Scientist: The target is a PAS/PAC sensor hybrid histidine kinase from Burkholderiaceae.

Target sequence: MNTTAEASGGAAPCHRILLVDDSVDAALALSMLLEALGHQVRTEHDGPRALASIDDFKPDVVVLDIGLPGMSGFDVAREMRKREATRDALLLALTGWGSDADRQSALDAGFDHHLTKPISIADLEVVLARPRA

Starting minibinder: MKTFIEAAKEFNEEFRKEMEELLKNFDKTDPEEFYKTALRPFAIHFVEFDQEADEIIKDEEEKKERRKIFKKFRKHFKESKKELKKILNQ

Predicted starting complex, target first:
């Protein structure tokens, strides 16, 4: 009741998505797309703020840029797997320019999937359309 | 020659004009399907356009201008969603 709820009558699930990306522009653009697809989206721009938001927002999907300054996206993912609010959330890693983030390490850190920037919108839709257990 | 910033402004105006026309001509078709088919393509193009901007625009002054343009687009997008949502709740 507290966020922008988008009611969808379709078969595709409506998710509560926490988007974490230190690029304000990228977060703005992607959040708008996800909202157009029918999801509820909250954006944060660093690890500590993302972690502070999870008990209030209770995301079932987290889209997390690995290249965050300070607290790394890997550390954020590991922490989210420890917390009840996000332990079972779908964690999607975003890998940025240069692909310096270790893709294999993302899976070891607890991410369920990884997406390479620039993001394939079709791939994102497929991942988000999957039924949840 | 058209700069990226000029292209972004033109995209924003195209969206505004297209959405005004669609809302004026809205009829008794399925409003939810209209929302998905009318707004989704523009949201996709915007993300693709914005991702291209990340590759091209590195200057901080240009980044500020880009942000202003995209914030205006997001405002129009949200206003359009609100209008369609009212129709869906009828």
């Amino acid at each position: 009741m507290n966020t922008t709820a988008e009611a969808s009558g379709g078969a595709a699930p409506c998710h509560r998505i926490l988007l974490v990306d230190d690029s304000v522009d990228a977060a703005l653009a992607l959040s708008m797309l996800l909202e157009a697809l029918g999801h509820q989206v909250r954006t944060e721009h660093d690890g500590p703020r993302a972690l502070a938001s999870i008990d209030d927002f209770k995301p079932d999907v987290v889209v997390l840029d690995i290249g965050l300054p300070g607290m790394s996206g890997f550390d954020v993912a590991r922490e989210m797997r420890k917390r009840e609010a996000t332990r079972d959330a779908l964690l999607l890693a975003l890998t940025g320019w240069g692909s310096d983030a270790d893709r294999q390490s993302a899976l070891d850190a607890g991410f369920d999937h990884h997406l390479t920037k620039p993001i394939s919108i079709a791939d994102l839709e497929v991942v988000l359309a999957r039924p949840r257990a | 020659m058209k700069t990226f910033i000029e292209a972004a402004k033109e995209f924003n105006e195209e969206f505004r004009k297209e959405m005004e026309e669609l809302l004026k001509n809205f009829d008794k078709t399925d409003p939810e399907e209209f929302y998905k088919t009318a707004l989704r393509p523009f949201a996709i193009h915007f993300v693709e356009f914005d991702q291209e901007a990340d590759e091209i625009i590195k200057d901080e002054e240009e980044k500020k201008e880009r942000r202003k343009i995209f914030k205006k687009f997001r405002k129009h997008f949200k206003e359009s969603k609100k209008e369609l949502k009212k129709i869906l709740n009828q």

All structures and binding effects here are model predictions, with no assay behind them.

The first candidate changes the binder's Y to M at position 35, Q to M at position 51 and K to L at position 81. What happens?

Colleague: It scores below the starting design, and the model cannot place it reliably. In the binder's second helix, Y35 normally hydrogen-bonds to the backbone of target E35 and A36, and Q51 to that of target I119. Methionine side chains are poor substitutes for such bonds, which may explain the loss.

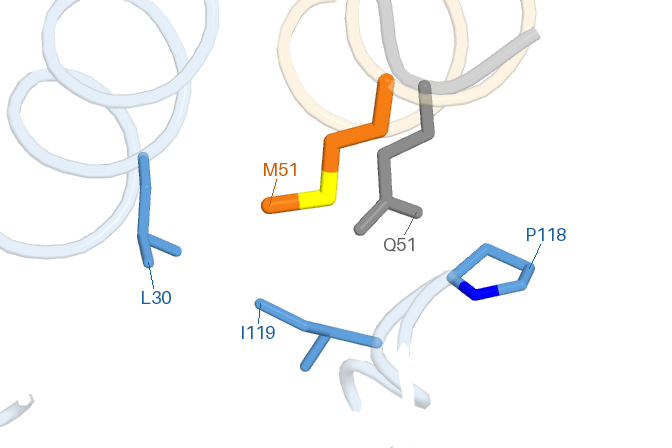
Q to M at position 51, overlaid on the earlier pose near target L30, P118 and I119, with the old side chain gray, the new orange and target residues blue. Dashes in these pictures mark polar contacts in a single prediction; the text follows the consensus of the predictions, so the two can differ.

Scientist: What about V to F at position 47, R to K at position 66 and R to K at position 74?

Colleague: Predicted binding is improved, making this the incumbent. In the second helix, F47 keeps valine's contacts with target A29, L33 and I121 and adds L30 and I119, plausibly filling that hydrophobic patch better. In the third helix, K66 forms a salt bridge with target D25, while K74 gives up arginine's hydrogen bonds. Any of the swaps could contribute.

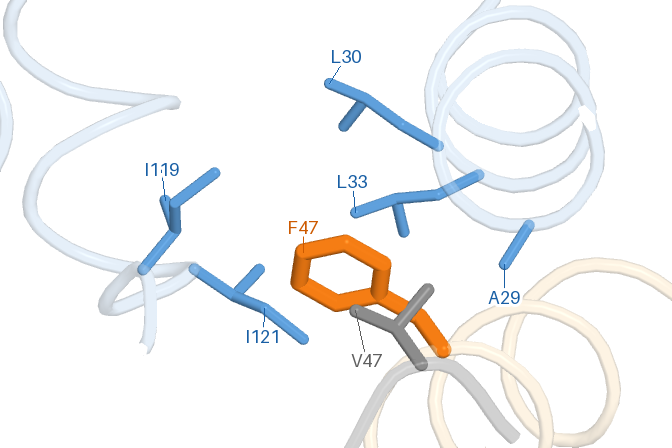
V to F at position 47, with target A29, L30, L33, I119 and I121.

Scientist: And P to L at position 41, F to L at position 46 and D to E at position 50?

Colleague: These second-helix swaps score above the incumbent and are carried forward. The pose shifts. D50 sat near the like charge of target D25, whereas the longer E50 lies along D25, A26 and A29 and hydrogen-bonds to A26's backbone. Binder L46 retains only target M32. Position 41 makes no lasting contact, though removing proline may steady the helix.

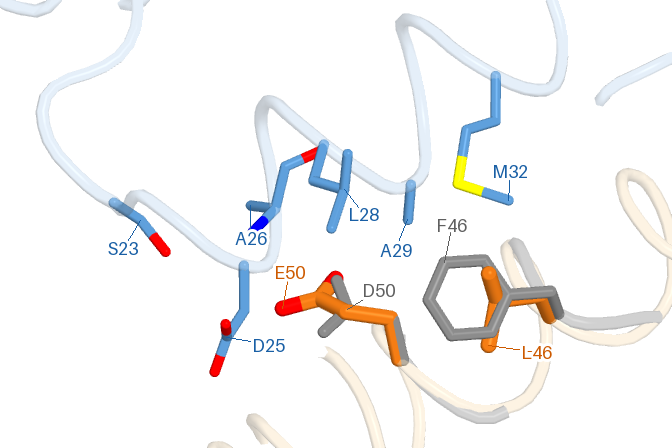
D to E at position 50 and F to L at position 46, near target D25, A26, A29 and M32.

Scientist: How does E to R at position 50 fare alone?

Colleague: It is predicted to weaken binding. Arginine gains a salt bridge with target D25 but loses A26, and binder A43, K66 and F70 lose contacts too. Complementary charge apparently doesn't make up for the disturbed fit.

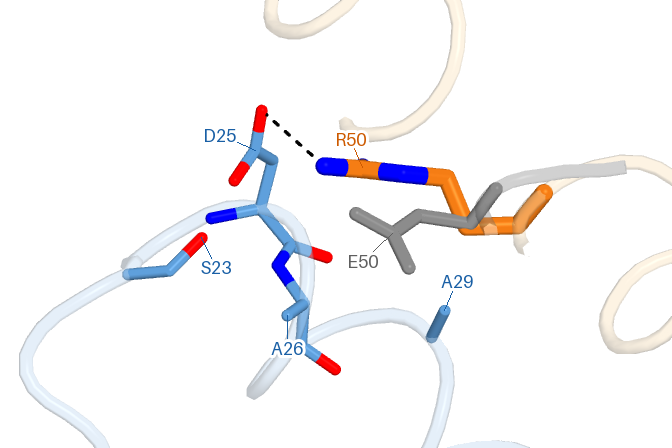
E to R at position 50, with target S23, D25, A26 and A29.

Scientist: Take E to Y at position 50, Q to F at position 51 and F to L at position 70.

Colleague: That scores far below the incumbent, with no dependable placement. Neighboring rings may crowd the interface, and phenylalanine cannot make Q51's hydrogen bond. The swap also removes the third-helix ring lying against target D25 and L28, so the cause is uncertain.

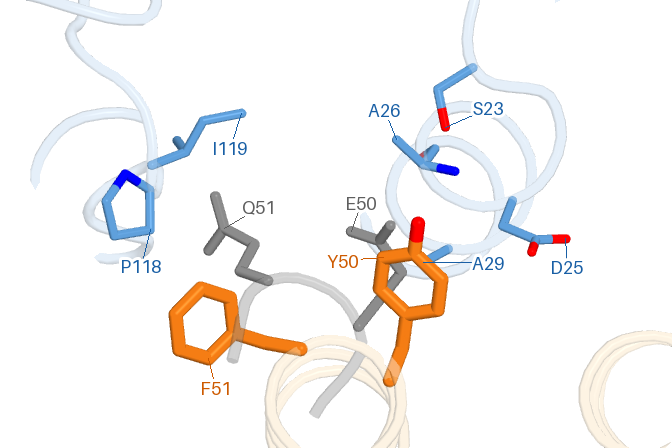
E to Y at position 50 and Q to F at position 51, near target D25, A26, P118 and I119.

Scientist: What of R to K at position 16 with E to F at position 50?

Colleague: Predicted binding is reduced. Position 16, in the first helix, stays off the interface. F50 touches the same target residues as glutamate but lacks its backbone hydrogen bond. As with arginine, binder A43 loses target L33 and binder K66 loses D25, suggesting that bulk here unsettles the fit.

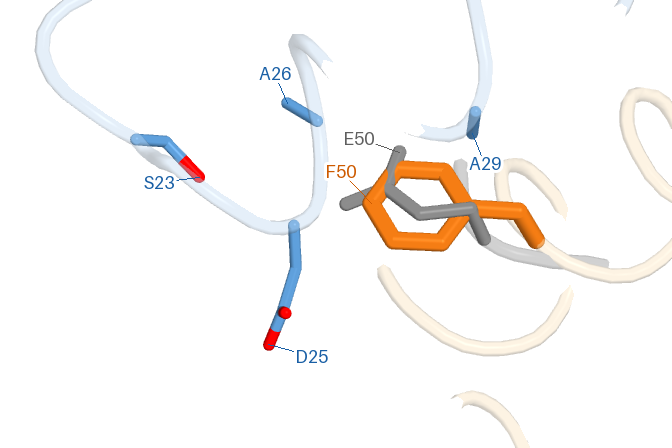
E to F at position 50, with target S23, D25, A26 and A29.

Scientist: Suppose we take R to F at position 40, K to M at position 74 and F to A at position 77.

Colleague: The combination is predicted to be deleterious. F40, in the second helix, adds target A36 to L37, and M74 adds target M32 to L28. In the third helix, A77 still reaches M32 but covers less surface than a ring, and binder L46 loses M32. Poorer coverage there might outweigh the additions.

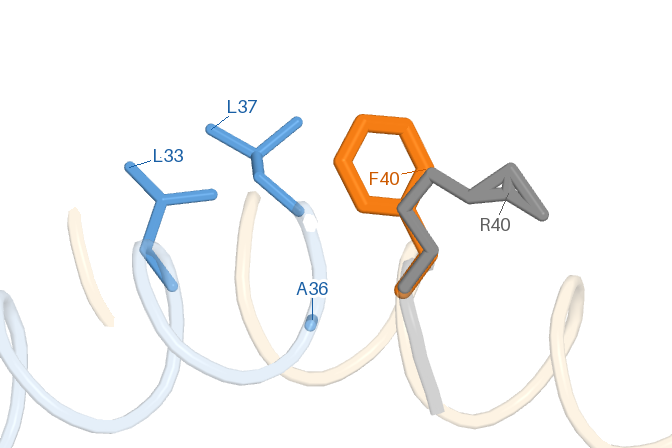
R to F at position 40, with target L33, A36 and L37.

Scientist: And F to N at position 70 with K to Y at position 81?

Colleague: Predicted binding is much weaker. The small, polar N70 loses target L28 and only grazes D25. Further along the third helix, Y81 forfeits lysine's salt bridge with target E35. The pose moves, bringing binder E50 close to target D25, where repulsion may add to the cost.

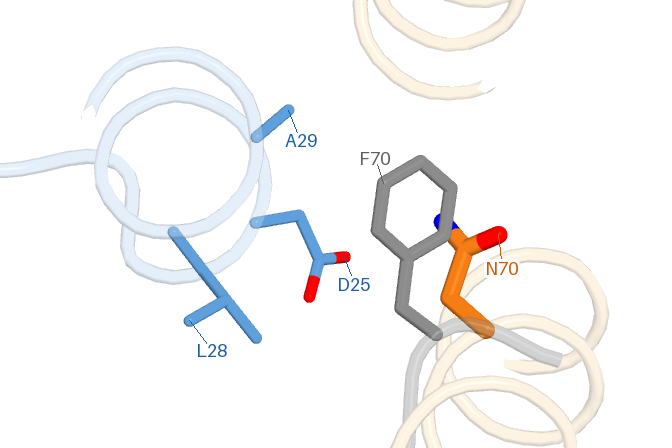
F to N at position 70, with target D25, L28 and A29.

Scientist: How about F to L at position 47 and K to R at position 66?

Colleague: It scores well below the incumbent. L47 loses target L33 and I119, while R66 forms a salt bridge with target D25. The likelier cause is leucine underfilling the hydrophobic patch, although this pair also undoes the earlier swap at 66.

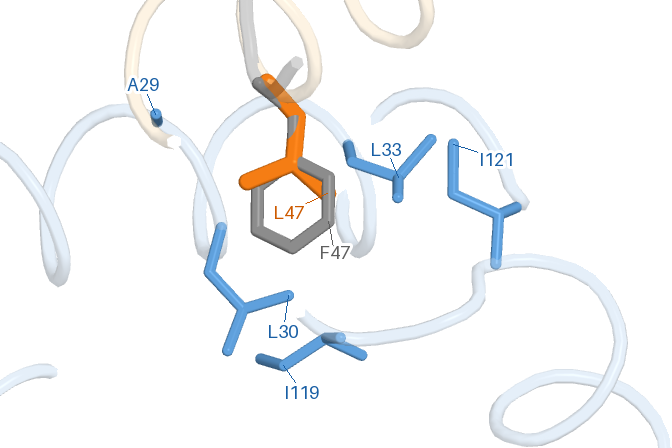
F to L at position 47, with target A29, L30, L33, I119 and I121.

Scientist: What happens with F to Q at position 70 and F to K at position 77?

Colleague: They are predicted to weaken binding sharply. The rings covered target D25, L28 and M32, and neither polar replacement holds a contact. The binder shifts, and its R40, A43 and K66 lose contacts too. The greasy L28 and M32 seem to need nonpolar cover.

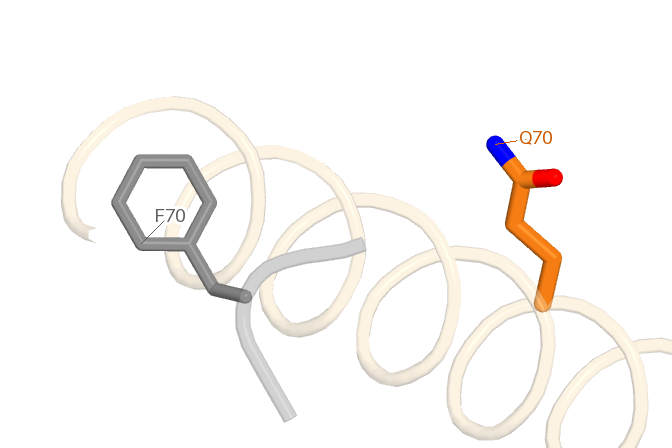
F to Q at position 70, with the old binder overlaid on the new pose and no target residue close enough to draw.

Scientist: Consider K to E at position 66 and R to W at position 67.

Colleague: Predicted binding is greatly reduced, and the pose is unresolved. Both third-helix residues met target D25, R67 through a salt bridge. Removing their positive charges and adding a negative one plausibly repels that aspartate.

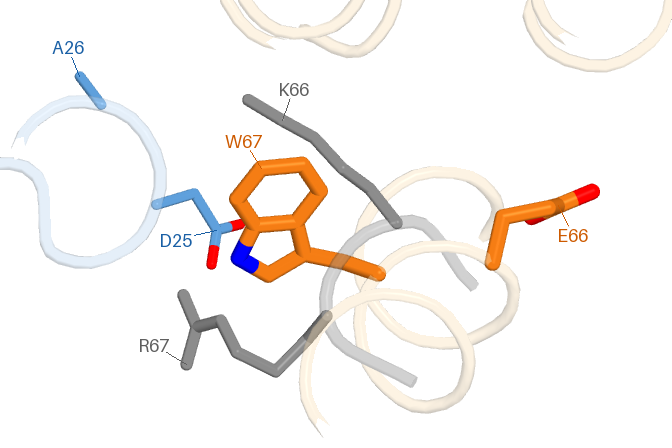
K to E at position 66 and R to W at position 67, overlaid on the earlier pose near target D25 and A26.

Scientist: And R to L at position 40 with F to M at position 70?

Colleague: The pair is predicted to be beneficial and becomes the incumbent, although binder E48 loses target I121. L40 covers target A36 as well as L37, a nonpolar pair suited to leucine. M70 keeps target D25 and L28 and adds A29, so flexible hydrophobic bulk can evidently replace the ring. Neither swap is isolated.

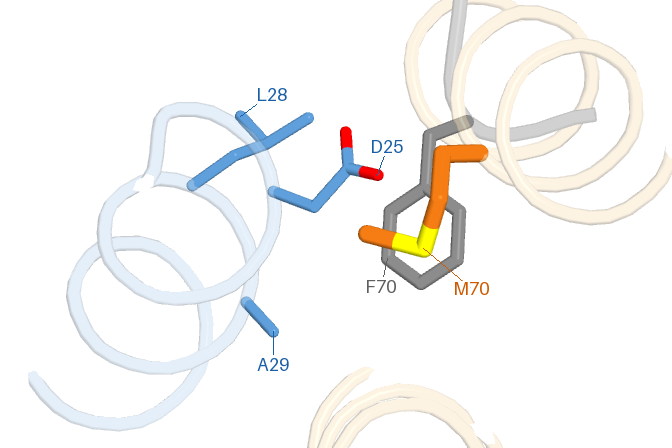
F to M at position 70, with target D25, L28 and A29.

Scientist: What about I to V at position 44, K to Y at position 74 and F to L at position 77?

Colleague: This scores far below the incumbent, with no trustworthy pose. Binder I44, in the second helix, touched target I121, while K74 touched L28 and F77 touched M32. Shrinking the hydrophobic residues or introducing tyrosine could spoil that fit, but there are no new contacts to judge by.

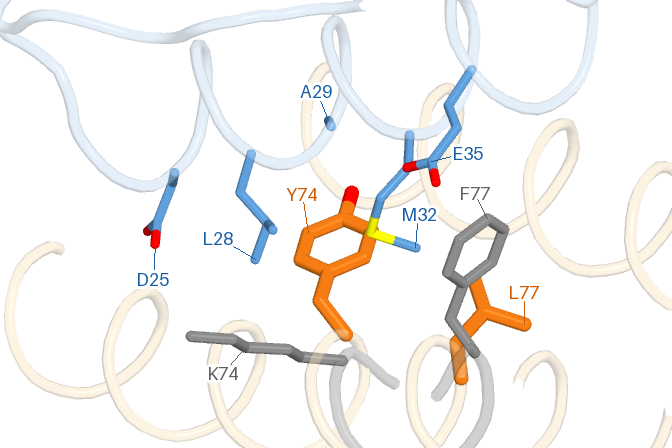
K to Y at position 74 and F to L at position 77, overlaid on the earlier pose near target L28, M32 and E35.

Scientist: Take L to R at position 40, Q to F at position 51 and K to F at position 74.

Colleague: Predicted binding is far weaker, even though F74 adds target M32. R40 loses target L37. F51 keeps target P118 but loses I119 and its backbone hydrogen bond. Every candidate replacing Q51 so far scores lower, which hints that the bond matters, though other swaps always come along.

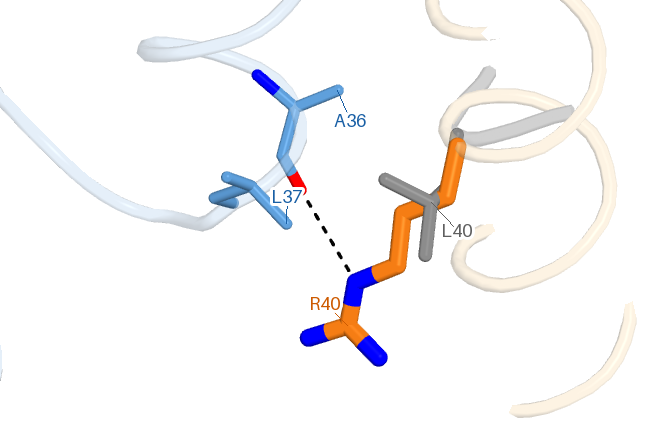
L to R at position 40, with target A36 and L37.

Scientist: How does E to D at position 18 fare?

Colleague: It is predicted to strengthen binding, and is kept. Neither residue at this first-helix position engages the target. Binder E48 regains target I121, but the contacts don't explain how this swap helps.

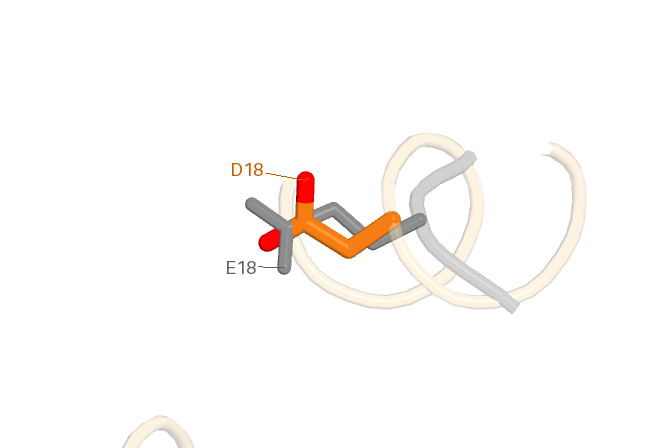
E to D at position 18, with no target residue close enough to draw.

Scientist: And F to V at position 73 with K to Q at position 74?

Colleague: That scores below the incumbent. Either residue at 73 only brushes target M32, and Q74 keeps L28. Binder F42 gains M32, but F77 loses target E35 and A36, so the cost may be an indirect loosening of the third helix's fit.

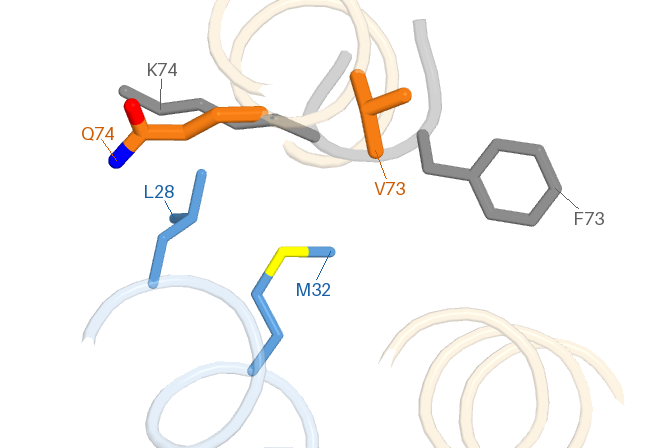
F to V at position 73 and K to Q at position 74, with target L28 and M32.

Scientist: Which design is best overall?

Colleague: The incumbent, which scores far above the start and has a confidently predicted interface. It carries D18, L40, L41, L46, F47, E50, K66, M70 and K74.

Its sequence is: MKTFIEAAKEFNEEFRKDMEELLKNFDKTDPEEFYKTALLLFAIHLFEFEQEADEIIKDEEEKKEKRKIMKKFKKHFKESKKELKKILNQ

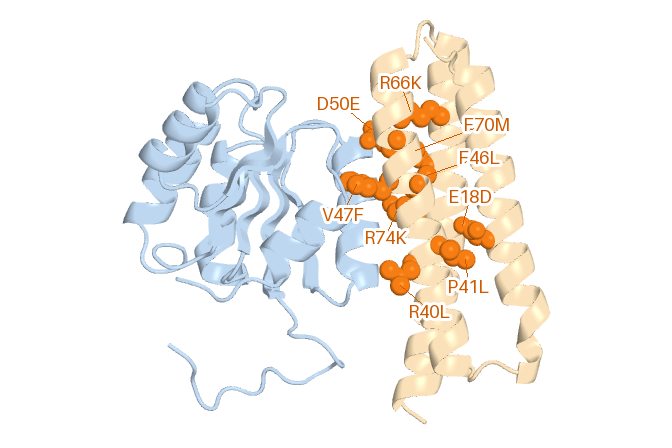
The whole final complex, with the target pale blue, the binder pale orange and side chains that differ from the start as orange spheres.

Scientist: So what does this target want from a binder?

Colleague: The predictions favor hydrophobic coverage with polar contacts around it, though most evidence comes from combined swaps. Binder F47 spans target A29, L30, L33, I119 and I121, flanked by A43, I44 and L46. Binder L40 covers target A36 and L37, M70 covers L28, and F77 covers M32.

Around these, they favor binder Q51 for the backbone of target I119, E50 beside target A26, lysine at 74 against target L28, positive residues at 66 and 67 near target D25, and K81 opposite target E35. They disfavor smaller side chains at 47 or 77, polar ones at 70 or 77, arginine or rings at 50, nonpolar replacements at 51, and stripping the positive charge beside target D25.